Target, the FAD assembly factor SdhE from Rhodospirillaceae: MDLAALPPRRKRTLYRAQHRGMKEADIFIGAFAVDRLETMTDDQHDRFEALLEEHDADIMDWIMGRAEPPVAYRTDVMDMLRTFKLHP

Starting design, a 93-residue minibinder: MLEERVEEALETLRDAERAGSYDSLFLLYQVVLARFYLRDHVPPEIYERFNRLFDEYYDEYKRNGRLSRESVREFRRSAIDFIEEGLRELRAQ

The site on SdhE had a hydrophobic middle (Ile27, Phe28, Met60 and Met64), adjoined by a C-terminal loop running from Phe84 to Pro88. Charged target residues, among them Lys23, Glu24, Asp26 and Arg66, bordered it. The starting binder laid helix 2 across this surface, with its Leu25, Phe26 and Tyr29 against the loop and its Leu28, Val32, Leu33, Phe36 and Tyr37 on the hydrophobic middle. Binder helix 3 met the target around Lys23 and Asp26, and Glu8 in helix 1 paired with target Lys85.

All structures and outcomes here were computed, not measured, and real binding may differ. Each variant was made from the best design at that point, called the parent, and compared with it.

With the starting design as the baseline, Q30R/V32F/L33N/R39K sharply lowered predicted affinity. All four positions lay in binder helix 2, where Val32 had rested against target Glu24 and Ile27, and Leu33 against target Phe28 and Met64. The variant could not be placed reliably on the target, so its contacts were unknown. A bulky ring at 32 and a polar amide at 33 may have spoiled the hydrophobic fit, but neither was tested alone.

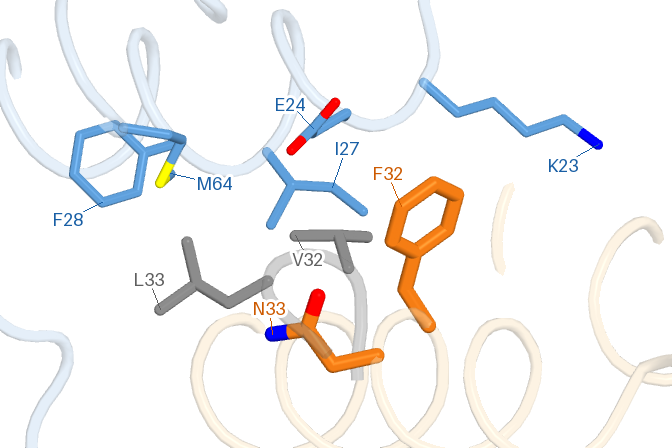
V32F and L33N beside target Lys23, Glu24, Ile27, Phe28 and Met64, with old side chains in gray, new ones in orange and target residues in blue. The close-ups each come from a single predicted structure, whose polar contacts are dashed; the discussion ignores those that don't recur across predictions.

L25G was predicted to be a worse binder. Leu25, in helix 2, had packed against target Leu86, whereas glycine made no lasting contact. A new hydrogen bond from binder Arg5 to the backbone of target Arg82 did not make up the difference. Removing the side chain probably cost some packing, and the flexibility of glycine may also have loosened the helix.

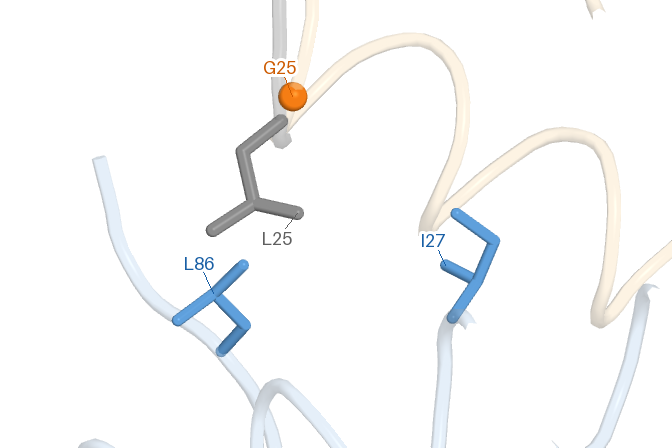
L25G with target Ile27 and Leu86.

All told, the F36Y variant bound more strongly in the prediction, and it became the parent. The ring in helix 2 kept its packing against target Met22, Met60, Met64 and Arg66. Tyrosine added hydrogen bonds to the side chain and backbone of target Asp61, and its own backbone bonded to target Arg66. This spot, where methionines meet charged residues, seemed to suit a side chain able both to pack and to hydrogen bond.

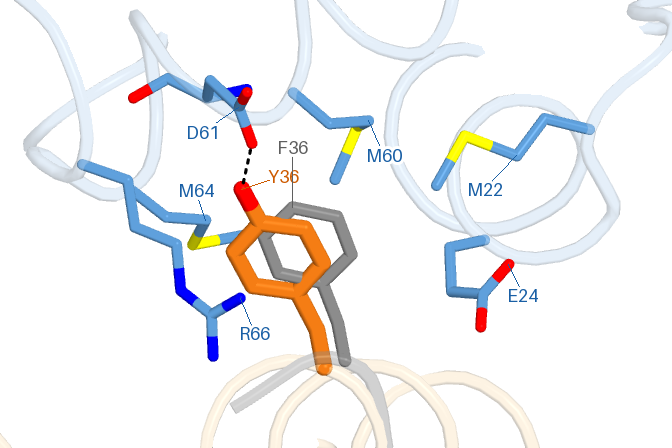
F36Y among target Met22, Glu24, Met60, Asp61, Met64 and Arg66.

The R5F/E8L/L25V/Y36R mutant was expected to bind far less avidly than the parent. No dependable complex emerged. The mutations removed the binder's Tyr36 ring and the charge that paired with target Lys85, and shortened the side chain facing target Leu86. Arginine at 36 would also have brought a positive charge near target Arg66, a plausible liability that could not be separated from the others.

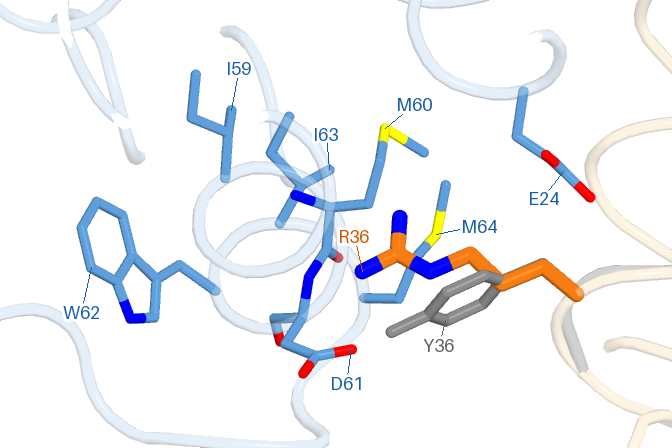
Y36R, laid onto the parent's pose, with target Glu24 and Ile59 through Met64.

Relative to the parent, S21I left predicted affinity about level and was not kept. Ser21, in a binder loop, had made no consistent contact, while isoleucine reached target Pro88. An extra hydrophobic touch at the very end of the target chain apparently added little.

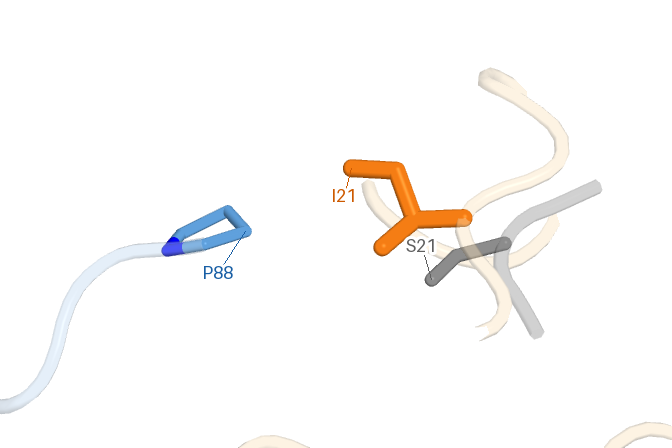
S21I with target Pro88.

E8W/R35K/D55E/Y58W came out as a much worse binder in the prediction. Binder Lys35 and Glu55 preserved the salt bridges to target Glu24 and Lys23 respectively, while Trp8 only leaned on target Lys85. In helix 3, Trp58 still covered target Lys23 and Ile27 but lacked the hydrogen bond that tyrosine had made to target Asp26. Binder Lys62 also lost its salt bridge to that aspartate, and Tyr36 its bond to the target Asp61 backbone. The disruption around Asp26 may have mattered, though no single mutation could be blamed.

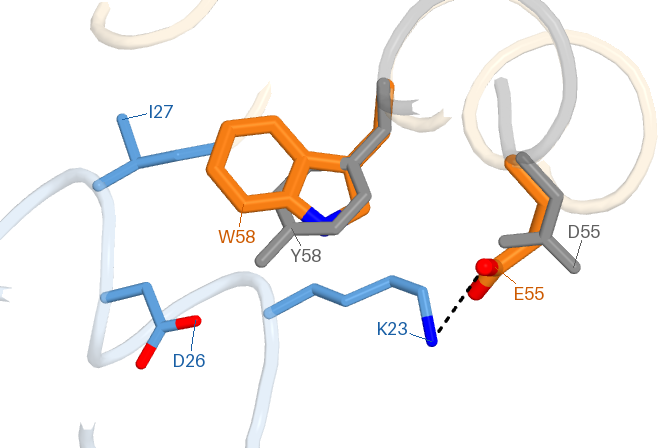
Y58W and D55E with target Lys23, Asp26 and Ile27.

On balance, the Y47H variant was modelled as binding much like the parent, which stayed in place. Tyr47, in helix 3, had only grazed target Glu24, and histidine found no stable partner, so there was probably little to lose.

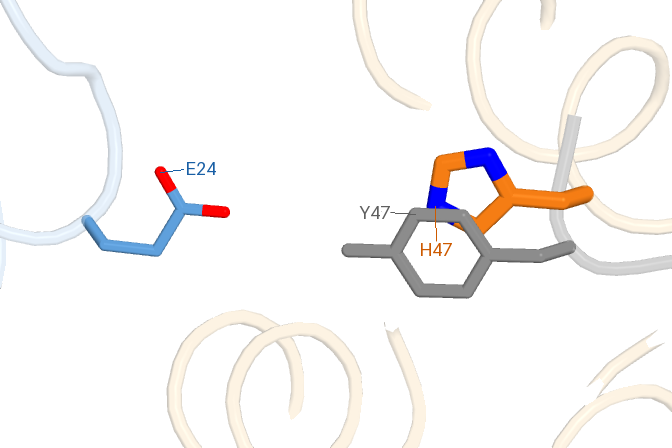
Y47H with target Glu24.

The T12A mutant was expected to bind more avidly than the parent and was carried forward. Neither threonine nor alanine at this helix 1 position held any contact with the target. Elsewhere, binder Tyr36 lost its packing on target Met22 and its bond to the target Asp61 backbone, so the contacts did not explain the gain. Alanine favors helices more than threonine does and may have steadied the binder's fold.

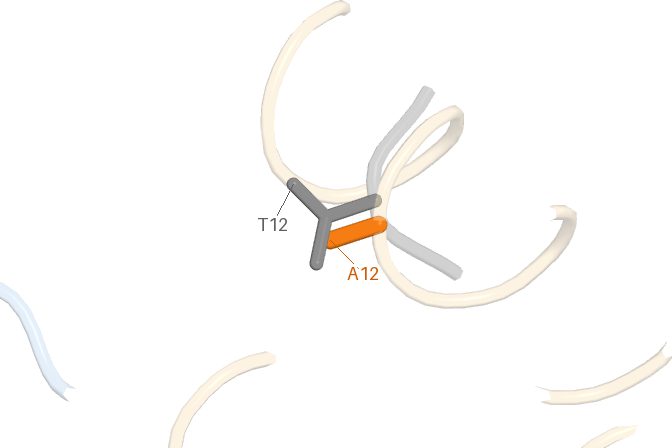
T12A, with no target residue near enough to be drawn.

Against this new parent, Y36Q kept predicted affinity near baseline, and tyrosine was retained. Tyr36 had hydrogen bonded to target Asp61 and lain against target Met64 and Arg66. Glutamine instead packed on target Glu24 and Met64 and hydrogen bonded to Arg66. The ring therefore seemed dispensable when an uncharged replacement supplied both packing and a side chain capable of hydrogen bonding.

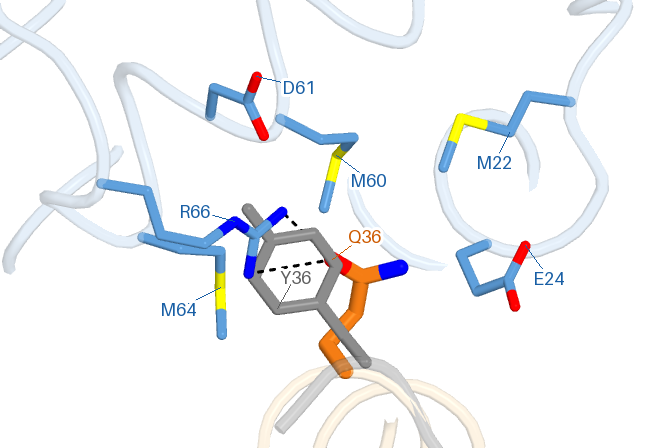
Y36Q among target Met22, Glu24, Met60, Asp61, Met64 and Arg66.

E8V was computed to be a roughly neutral change and was set aside. Valine in helix 1 gave up the salt bridge to target Lys85 and formed nothing in its place. Exposed ion pairs often contribute little because water competes for both charges, which may have been the case here.

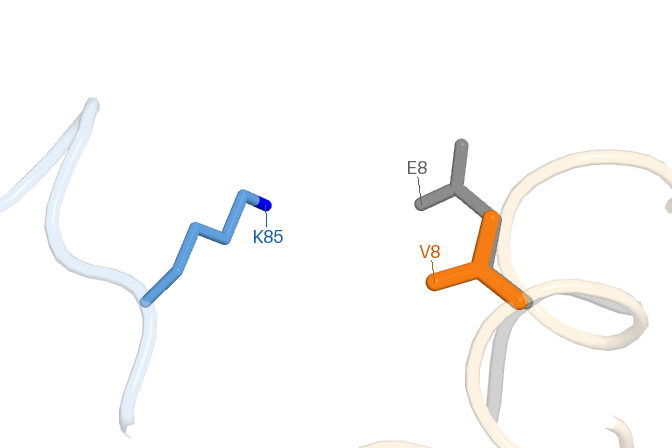
E8V with target Lys85.

Taken as a whole, the L28F/Q30K/Y36L/D55S variant was predicted to bind far more weakly. Binder Phe28 stayed on target Ile27, as leucine had, and Lys30 lost a marginal contact with target Leu86. Leu36 packed against target Glu24 and Met64 but could not hydrogen bond through its side chain to target Asp61. In helix 3, Ser55 gave up the salt bridge to target Lys23. These polar losses offered a likely explanation, although their shares were unresolved.

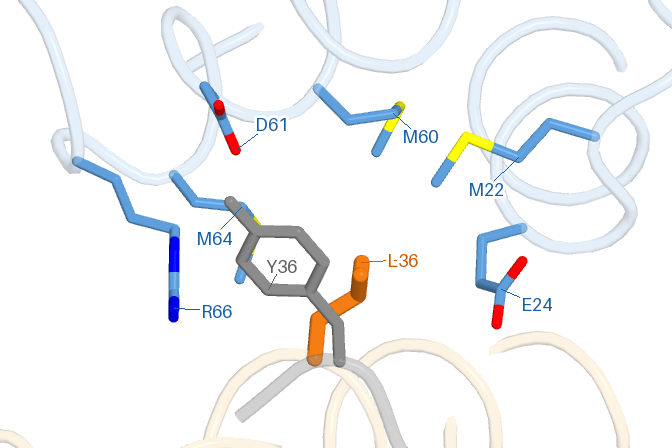
Y36L among target Met22, Glu24, Met60, Asp61, Met64 and Arg66.

The E8K mutant was expected to bind about as well as the parent and was not adopted. Reversing the charge broke the pairing with target Lys85, and the new lysine made no persistent contact. It presumably had room to turn away from the like charge.

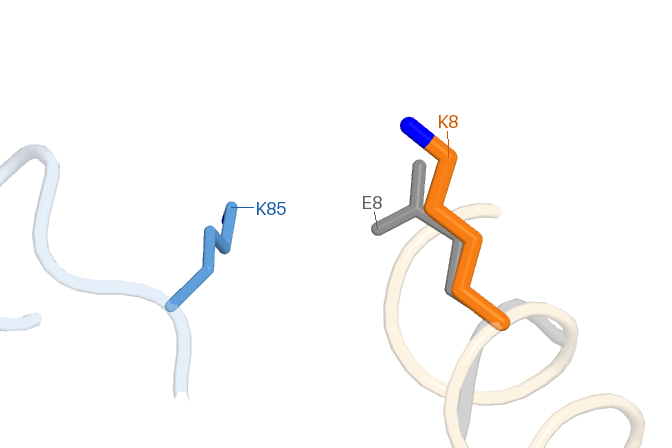
E8K with target Lys85.

Compared with the parent, E8A held predicted affinity about constant, so Glu8 remained. Alanine also lost the contact with target Lys85. With valine, lysine and alanine all tolerated, this salt bridge appeared to carry little of the interface.

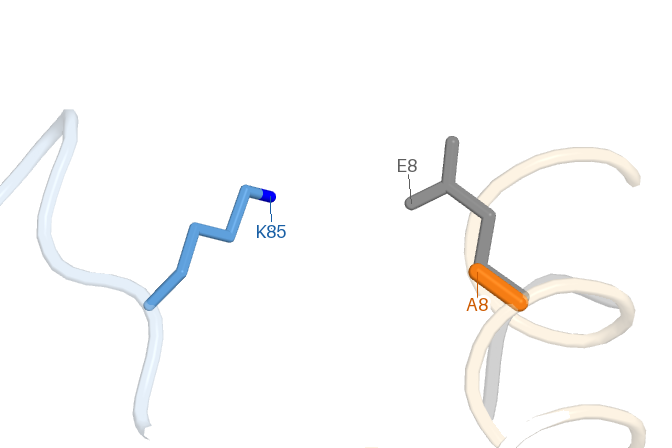
E8A with target Lys85.

R5K/F26Y/R35A/S78A was predicted to be a better binder, and all four mutations passed into the parent. In helix 2, Tyr26 covered target Leu86, His87 and Pro88 as phenylalanine had, while Ala35 dropped the salt bridge to target Glu24. Lys5 lost the bond that arginine had made to the backbone of target Met64, and position 78, in helix 4, remained out of contact.

The surrounding interface shifted as well. Binder Tyr36 regained its bond to the target Asp61 backbone, Asn51 bonded to target Lys23, and Phe54 reached target Ile27, while binder Tyr61 and Lys62 lost contacts, including the salt bridge to target Asp26. The helices may have seated better, but the gain could be credited only to the set.

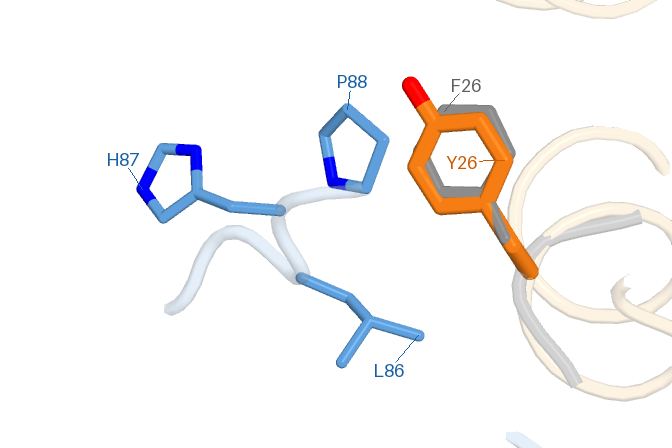
F26Y with target Leu86, His87 and Pro88.

Overall, the L25R variant showed little difference in modelled binding and was not taken further. Leu25 had sat against target Ala31 and Leu86, whereas arginine only brushed these and target Val34. Set beside the glycine result, this suggested that a helix-friendly side chain of some length could serve at 25 even without close packing.

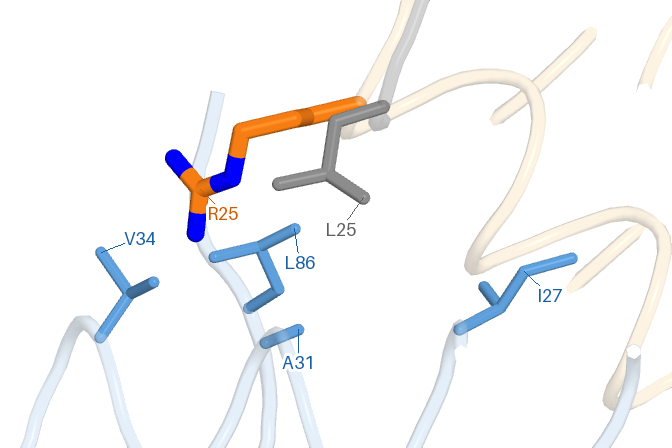
L25R with target Ile27, Ala31, Val34 and Leu86.

The L33I/Y36R/F54M/Y58W mutant was expected to bind much less avidly than the parent. Its position on the target was too uncertain for contacts to be read. In the parent, Leu33 and Tyr36 had held helix 2 against target Met64 and its surroundings, while Phe54 and Tyr58 had held helix 3 against target Lys23 and Ile27. Altering both patches at once may have left neither helix anchored.

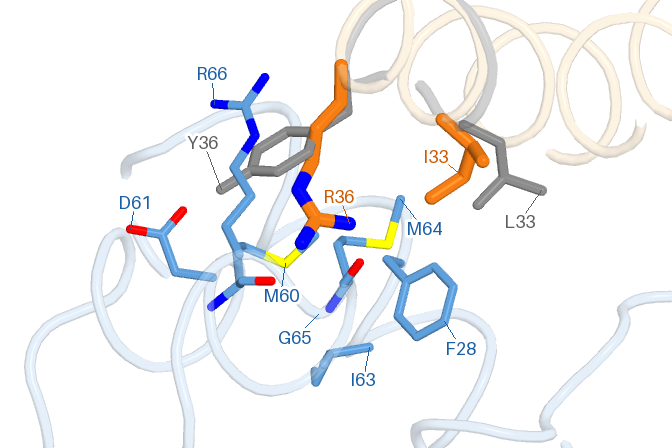
Y36R and L33I, laid onto the parent's pose, with target Phe28, Met60, Asp61 and Ile63 through Arg66.

With the parent as the baseline, E8R/L25K/Y26H/F54Y greatly reduced predicted affinity. Binder Lys25 left target Ala31 and Leu86, and His26 kept only Pro88 of the target loop. Arg8 no longer paired with target Lys85, and Tyr54 held target Lys23 but not Ile27. The binder's unmutated Tyr29 moved onto target Ile27 and His87, losing its packing on target Phe28 and Phe84 and its bond to the Phe84 backbone. Polar residues at both 25 and 26 may have loosened the hold on the loop, though that pair was not tested separately.

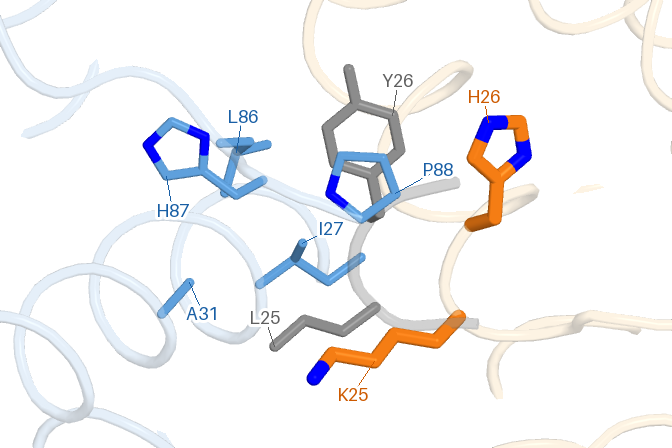
Y26H and L25K with target Ile27, Ala31, Leu86, His87 and Pro88.

V32Q was close to neutral in the prediction, and valine was kept. Glutamine, in the middle of helix 2, lay against the same target residues, Glu24 and Ile27. Binder Leu25 lost touch with target Ala31, and Tyr36 with the target Asp61 backbone, at no evident cost. Lying between a charged and a hydrophobic residue, position 32 could apparently accommodate a flexible side chain with a polar tip.

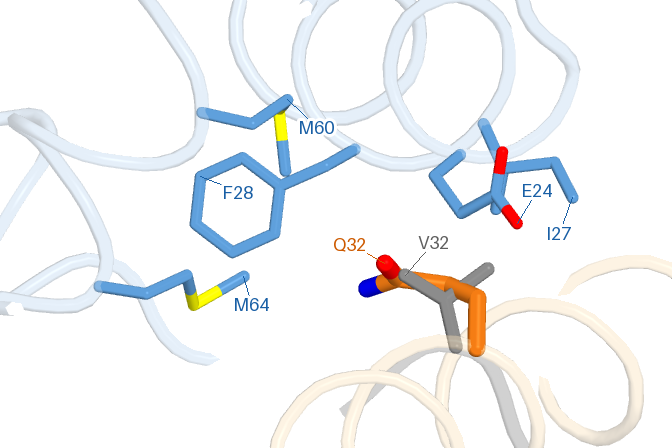
V32Q with target Glu24, Ile27, Phe28, Met60 and Met64.

All told, the L25F/Y36L/R39L/N51G variant was computed to bind far more weakly. Binder Phe25 extended its packing to target Ile27, and Leu39 settled against target Arg66. However, Leu36 lost the hydrogen bonds to target Asp61 and Arg66, and Gly51 the bond to target Lys23. Binder Leu28 also left target Ile27, and Tyr29 no longer bonded to the target Phe84 backbone. The added hydrophobic contact seemed a poor trade for these interactions, and glycine may have weakened helix 3.

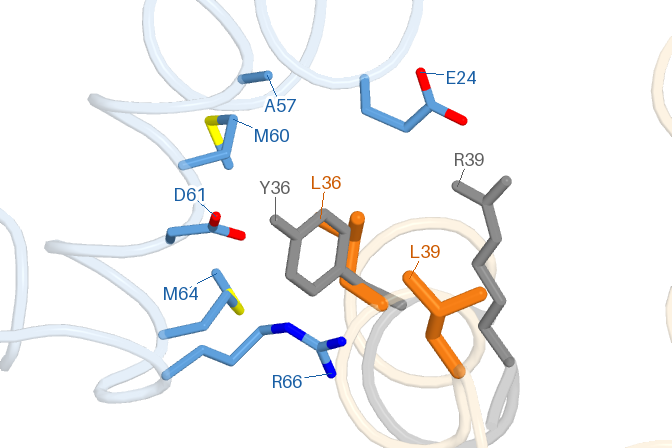
Y36L and R39L with target Glu24, Ala57, Met60, Asp61, Met64 and Arg66.

The best design overall carried R5K/T12A/F26Y/R35A/F36Y/S78A. It was predicted to bind far better than the starting design, with a confidently modelled interface.

Final sequence: MLEEKVEEALEALRDAERAGSYDSLYLLYQVVLAAYYLRDHVPPEIYERFNRLFDEYYDEYKRNGRLSRESVREFRRAAIDFIEEGLRELRAQ

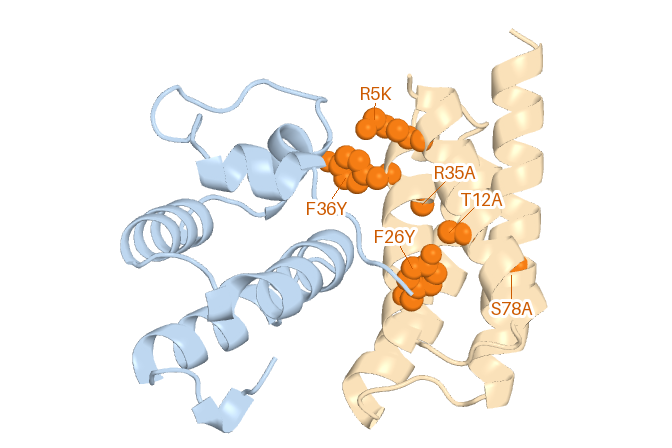
The whole final complex, with the target in pale blue, the binder in pale orange and side chains that differ from the start as orange spheres.

The predictions favored a binder whose helix 2 presented a largely hydrophobic face, with Leu28, Val32, Leu33 and Tyr37 over the target patch of Ile27, Phe28 and Met64. Binder Leu25, an aromatic ring at 26 and Tyr29 held the target's C-terminal loop, with Tyr29 also bonding to its backbone. The clearest preference was at binder position 36, for an uncharged side chain that could pack on target Met64 and hydrogen bond nearby: tyrosine beat phenylalanine, and glutamine matched tyrosine. On helix 3, the best design kept Phe54 and Tyr58 over target Lys23 and Ile27, with Asn51 and Asp55 engaging that lysine and Tyr58 bonding to target Asp26. Away from the interface, alanine was preferred to threonine at binder position 12.

Binder positions 8, 21 and 47 were indifferent to the single mutations tried, 25 accepted arginine, 32 accepted glutamine, and the salt bridge from 35 was not required. The predictions argued against glycine at 25 and against changing several interface anchors together. Arginine or leucine at 36, tryptophan at 58 and replacements for Leu33 also merited caution, though they appeared only within multiple mutants, all predicted to bind far more weakly.